Designing a minibinder against a Caudoviricetes phosphoesterase domain protein

The target is a calcineurin-like phosphoesterase domain-containing protein from Caudoviricetes.

Target sequence: MRLQFGAKLNPDVNYFITSDLHFFHTNIMKFRPETRPWADCNEMTEALIAHWNSIVGEDDVVFHLGDFSFAGMEKTQAVLDRLNGHIVWVMGNHDKTVRNQLKSPNKFEYLEVTYNKIKICMFHYAMRVWNMQHHGSIHFYGHSHGSLEGTGRSMDVGYDAHGRILPLDWAVKRMQKIQDIETEDHH

Starting binder sequence: MRKYFKNPKELFDYLEIIFEKLEKMGKNASKYIFKGKIDLDDDDEDSEIYLESKNPDVIEIFLQ

Predicted structure:
Amino acid sequence: MRLQFGAKLNPDVNYFITSDLHFFHTNIMKFRPETRPWADCNEMTEALIAHWNSIVGEDDVVFHLGDFSFAGMEKTQAVLDRLNGHIVWVMGNHDKTVRNQLKSPNKFEYLEVTYNKIKICMFHYAMRVWNMQHHGSIHFYGHSHGSLEGTGRSMDVGYDAHGRILPLDWAVKRMQKIQDIETEDHH
Amino acid sequence: MRKYFKNPKELFDYLEIIFEKLEKMGKNASKYIFKGKIDLDDDDEDSEIYLESKNPDVIEIFLQ
């Protein structure tokens, strides 16, 4: 299966971004009950798949910024087989199955993406400084489950930070509304 | 080392090629992870699109 990007190649593709879905991580429901209000891991799995498929179409692309599954390859592949669209992976620390066993070539430690002429730096962890930061570039990260507020044009895009998978366009526009006024005179 | 591409499709098609070549070399291709840059706006020739790696196995493939 081949990914197709760019308006010229496939203008009907929508882009999404998320992180830290934590499939099969039972204890996450205890730690994050406000975003994971389910009784058990089966219920969480079904709810996350339903949510994903309610917004992601078959040709769409999701950037996932790490920590997808806490299960082995068989269970993880069963979820992947049910998800719409195509995934571009940015690797997390707790991504043993995706990192080591998933036979997908689309795996990145660090990824820069240009979208609507805006440079976006994607990494599993929050970066204090990122490429072209002082020229309006955006940083998206995960890992912190909403507990680490971004600095400047940076944001945790993880599921628990927002209670949903994000349209990339929405996330970018949200960052563009942030003014860097306090740093202009400093640099 | 960076390898540059004309558009994101060529980059992702090339990732499939790298995967196959690493498996043929007896490596676990699943463990090879890259730094990258892609452009979602257009696929014109001026876009800077690349894969980057410091891994000797990958660099050897890049030079083929």

All structures and binding changes here are computed predictions, not measurements.

Round 1 makes the swaps F34Y and K37S in the binder's second strand. Phe34 pairs its backbone with target Lys107 and Glu109 and touches Phe108, while Lys37 meets target Glu112 near Lys119. The variant shows better predicted binding and becomes the reference, the design that later swaps build on. Tyr34 keeps the same contacts, and Ser37 only grazes target Leu111 and Glu112. Relief of repulsion between the lysines may help, though neither swap is isolated.

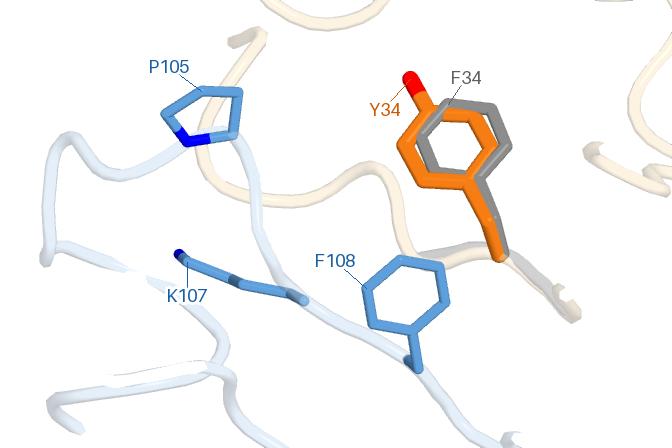
F34Y near target Pro105, Lys107 and Phe108, with the old side chain gray, the new one orange and target residues blue. Here and below, any dashes link polar atoms that lie close in one sampled model; the description keeps to bonds found in a majority of the models.

Round 2 tries S30V and I33T in a binder loop. Ser30 contacts target Gln101 and Lys107, and Ile33 nestles among target Met91, Arg99, Lys107, Phe108 and Glu109. The binder bearing both is predicted to fall far short of the reference. It cannot be placed reliably, perhaps because threonine is too small and polar to replace isoleucine, although Val30 may contribute.

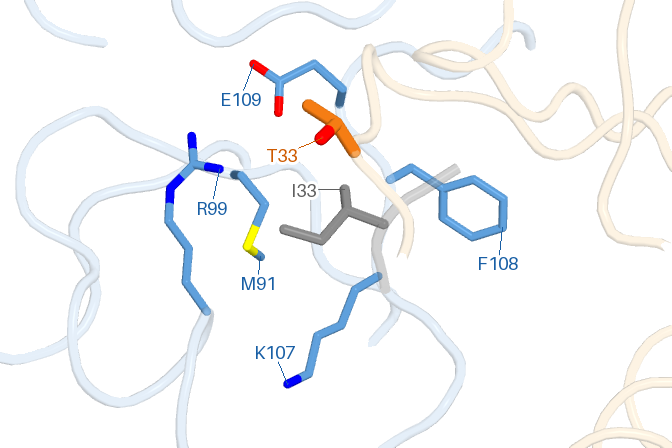
I33T overlaid on the reference pose, among target Met91, Arg99 and Phe108.

Round 3 introduces the loop swaps D41L and D42A. Asp41 touches target Tyr115 and hydrogen-bonds to the backbone of Asn116 and Lys117, while Asp42 has no steady partner. Computationally, this binder compares very unfavorably with the reference. No dependable pose emerges, possibly because leucine's side chain cannot supply those hydrogen bonds.

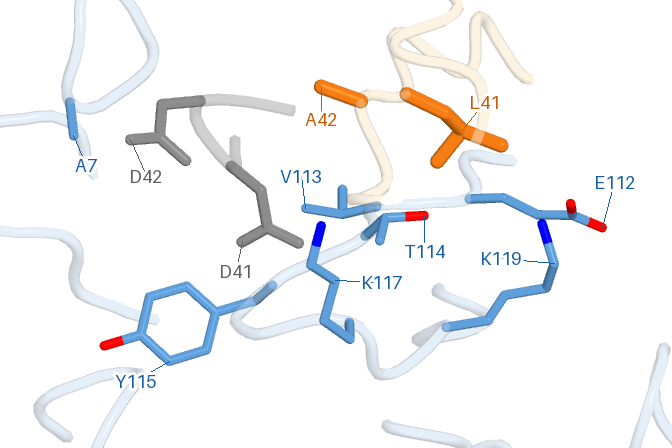
D41L and D42A overlaid on the reference pose, near target Ala7, Tyr115 and Lys117.

Round 4 changes the strand with Y34V and G36Y. Tyr34 lies against target Phe108, and Gly36 pairs its backbone with target Tyr110 and Glu112. The variant shows much poorer predicted binding. Its placement is uncertain. A ring at position 36 may crowd the paired strands, and valine may cover target Phe108 less well.

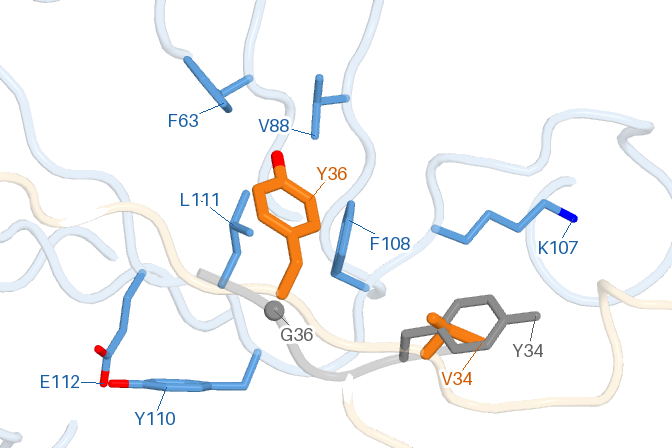
G36Y and Y34V overlaid on the reference pose, beside target Phe108, Tyr110 and Glu112.

Round 5 combines I33P and D42E. Ile33 occupies the patch around target Met91 and Phe108, whereas Asp42 lacks a lasting contact. The binder bearing them is expected to underperform the reference by a wide margin. It finds no convincing pose, plausibly because proline sacrifices packing and constrains the backbone just before the strand.

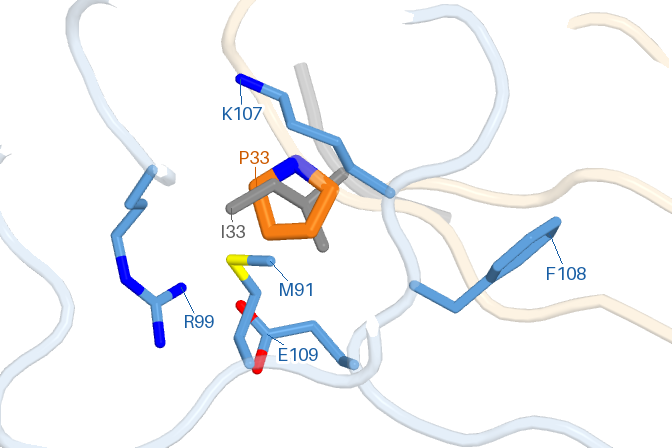
I33P among target Met91, Arg99, Phe108 and Glu109.

Round 6 makes P8A and L11F in the first helix, where neither old residue steadily touches the target in the reference. Computationally, this binder compares favorably, and it becomes the reference. Ala8 now rests on target Phe5 and Phe11 on target Phe108, which loses its contacts with binder Phe12 and Leu51. The new aromatic packing probably helps, though alanine may share the credit.

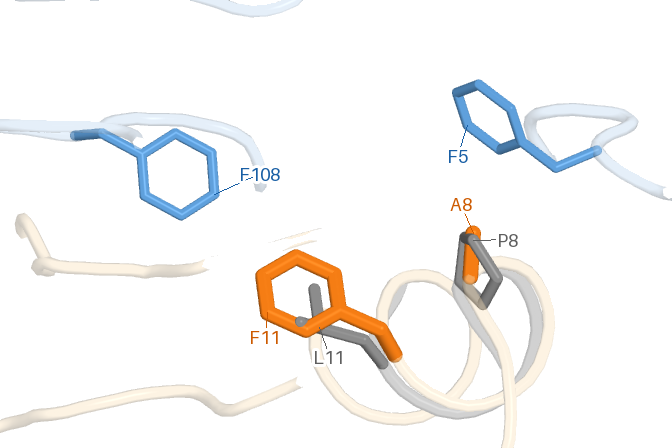
P8A and L11F beside target Phe5 and Phe108.

Round 7 joins F19W to S30V and I33T. Helix residue Phe19 covers target Lys103, Ser104 and Pro105, while Ser30 and Ile33 sit by target Gln101 and Met91, respectively. The variant shows far poorer predicted binding, with no trustworthy pose. The loop swaps fare similarly without F19W in round 2, so this says little about tryptophan.

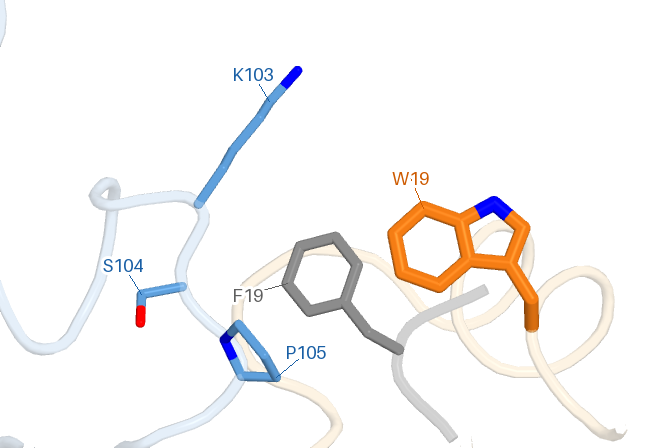
F19W overlaid on the reference pose, against target Lys103, Ser104 and Pro105.

Round 8 tests D13A, S37K and D41E. Helix residue Asp13 has no steady partner, Ser37 skims target Glu112 and Lys119, and Asp41 bonds to the target backbone at Asn116 and Lys117. The binder bearing these is predicted to trail the reference badly. Its pose is unresolved. Lys37 may restore the repulsion, and glutamate may be too long to preserve the hydrogen bonds.

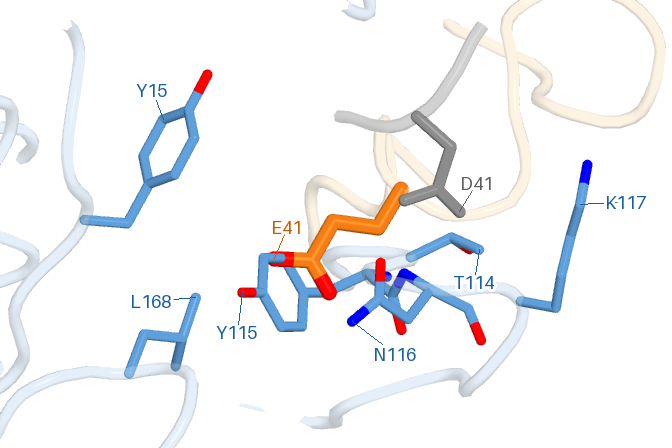
D41E overlaid on the reference pose, near target Tyr115, Asn116 and Lys117.

Round 9 pairs N28S with Y34F. Loop residue Asn28 brushes target Asn100, and Tyr34 lies along target Lys107, Phe108 and Glu109. Computationally, this binder compares unfavorably with the reference. Ser28 has no steady contact, Phe34 keeps tyrosine's partners, binder Ser30 shifts its contacts, and binder Glu16 leaves target Pro105. With round 1, this hints that tyrosine is preferred, though its contacts do not explain why.

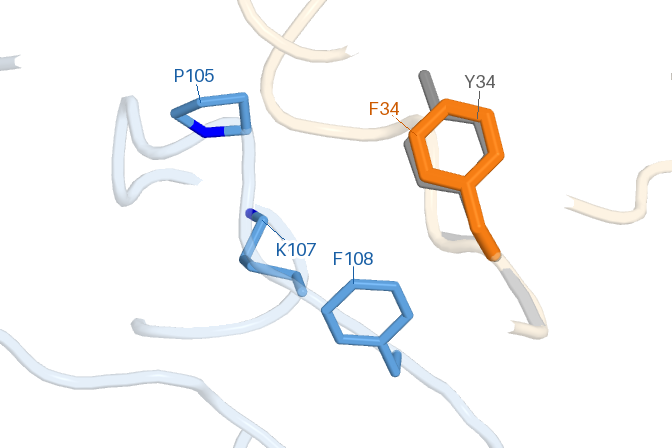
Y34F beside target Pro105, Lys107 and Phe108.

Round 10 makes F19L and D41Y. Phe19 covers the target loop around Pro105, and Asp41 bonds to the target backbone at Asn116 and Lys117. The variant shows much weaker modelled binding and cannot be positioned with confidence. Leucine may cover too little surface, while tyrosine may be too bulky for aspartate's place.

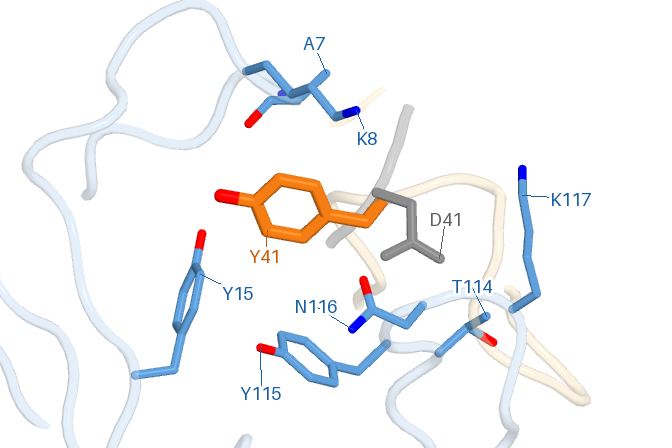
D41Y overlaid on the reference pose, near target Tyr115, Asn116 and Lys117.

Round 11 tries A8L and D42E. In the current reference, Ala8 touches target Phe5 and Asp42 touches target Ala7. The binder bearing both is predicted to underperform the reference greatly. Leu8 still meets target Phe5, but Glu42 only grazes target Ala7, Lys8 and Leu9, and the binder shifts. Either larger side chain might push it out of place.

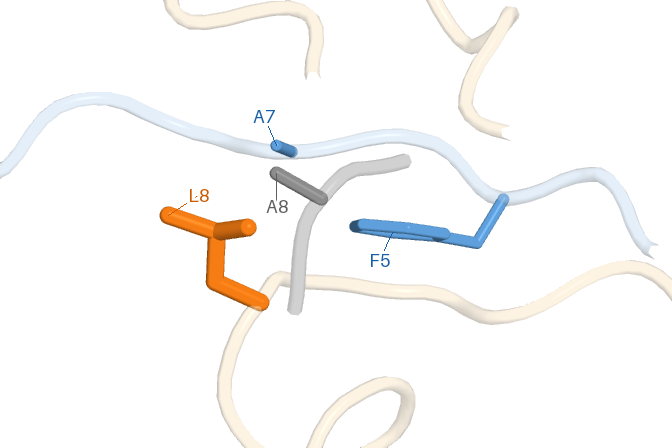
A8L beside target Phe5 and Ala7.

Round 12 introduces K9M and Y32D. Helix residue Lys9 lightly touches target Phe5, and loop residue Tyr32 brushes target Lys107. Computationally, this binder compares very poorly with the reference, and its pose is unreliable. Such faint contacts do not explain the loss, which might arise within the binder's own fold.

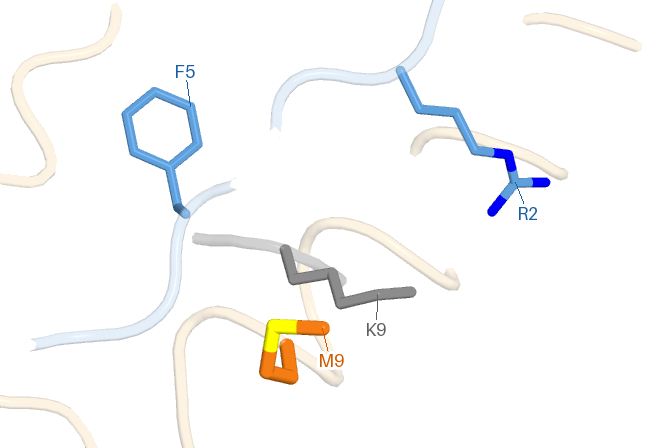
K9M overlaid on the reference pose, near target Arg2 and Phe5.

Round 13 tests F12Y and K31Q. Helix residue Phe12 sits among target Leu3, Phe5, Val88 and Asn106, and loop residue Lys31 touches target Asn100. The variant shows poorer predicted binding. Gln31 keeps that contact, but Tyr12 moves to target Gln4, Phe5 and Leu9, hydrogen-bonding to the Phe5 backbone. Binder Ala8, Leu15 and Glu16 lose contacts, suggesting that satisfying the hydroxyl costs packing along the helix.

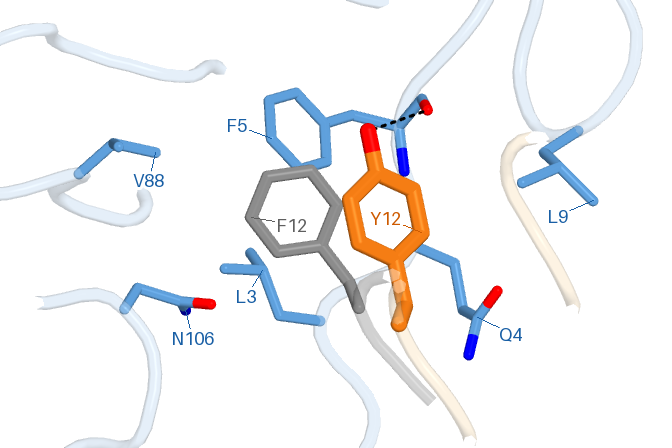
F12Y among target Leu3, Gln4, Phe5, Leu9, Val88 and Asn106.

Round 14 combines K9R, F19G and L40P. Lys9 grazes target Phe5, and Phe19 covers target Pro105. Loop residue Leu40 fits among target Phe5, Tyr15, Phe63 and Val113 and pairs its backbone with Thr114. The binder bearing these is expected to fall far below the reference. No clear pose forms. Glycine removes a packing ring and proline removes a backbone hydrogen-bond donor, so either could be responsible.

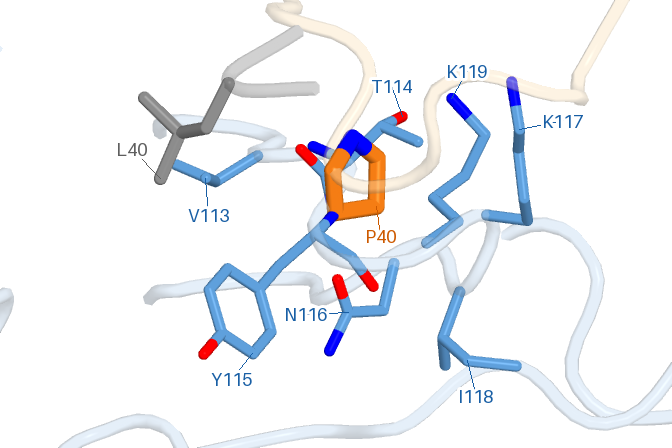
L40P overlaid on the reference pose, beside target Val113, Thr114 and Tyr115.

Round 15 makes F19W, D41N and E48P. Phe19 covers target Lys103 through Pro105, Asp41 contacts target Tyr115 through Lys117, and loop residue Glu48 has no steady partner. Computationally, this binder compares favorably with the reference and replaces it. Trp19 covers the same residues, Asn41 hydrogen-bonds to both the backbone and side chain of target Asn116, and Pro48 makes no lasting contact. Binder Asp44 gains target Thr114 and Lys117, while binder Ile38 loses target Phe63. A broader ring, the amide's bonding or a stiffer loop could each contribute.

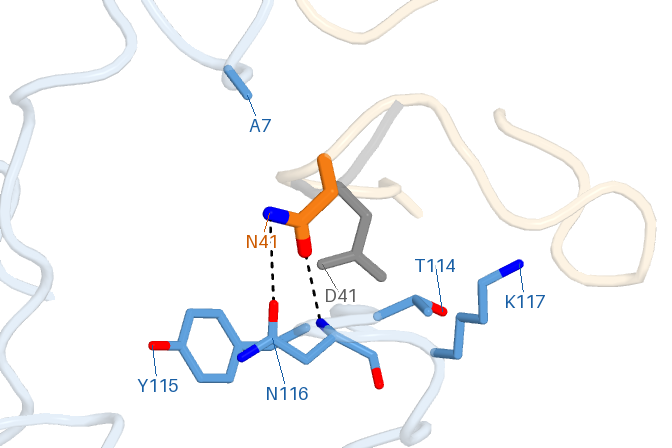
D41N near target Thr114, Tyr115, Asn116 and Lys117.

The best design carries P8A, L11F, F19W, F34Y, K37S, D41N and E48P. It has a confidently modelled interface and is predicted to bind far better than the start.

Final binder sequence: MRKYFKNAKEFFDYLEIIWEKLEKMGKNASKYIYKGSIDLNDDDEDSPIYLESKNPDVIEIFLQ

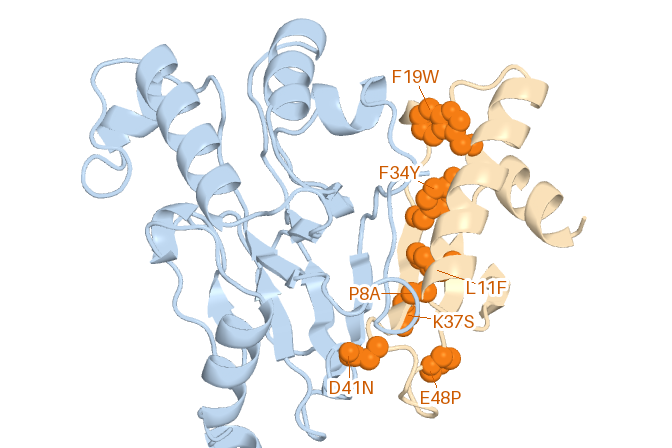
The final complex, with the target pale blue, the binder pale orange and side chains that differ from the start as orange spheres.

The predictions favor a binder that pairs its backbone with target Lys107 through Thr114, using Tyr34, Gly36, Ile38 and Leu40, with hydrophobic Ile33 and Leu40 anchoring the ends. On the binder's helix, they favor small Ala8 and nonpolar Phe12 by target Phe5, Phe11 against target Phe108, and a large aromatic at position 19 over target Pro105. Binder position 41 appears to need a short hydrogen-bonding side chain, asparagine or aspartate, and position 37 fares better in designs with serine than lysine.

They disfavor proline at binder positions 33 and 40, added bulk at 8 and 36, a hydroxyl at 12, and smaller side chains at 19 and 33. Because every round combines swaps, each single-position preference remains an inference.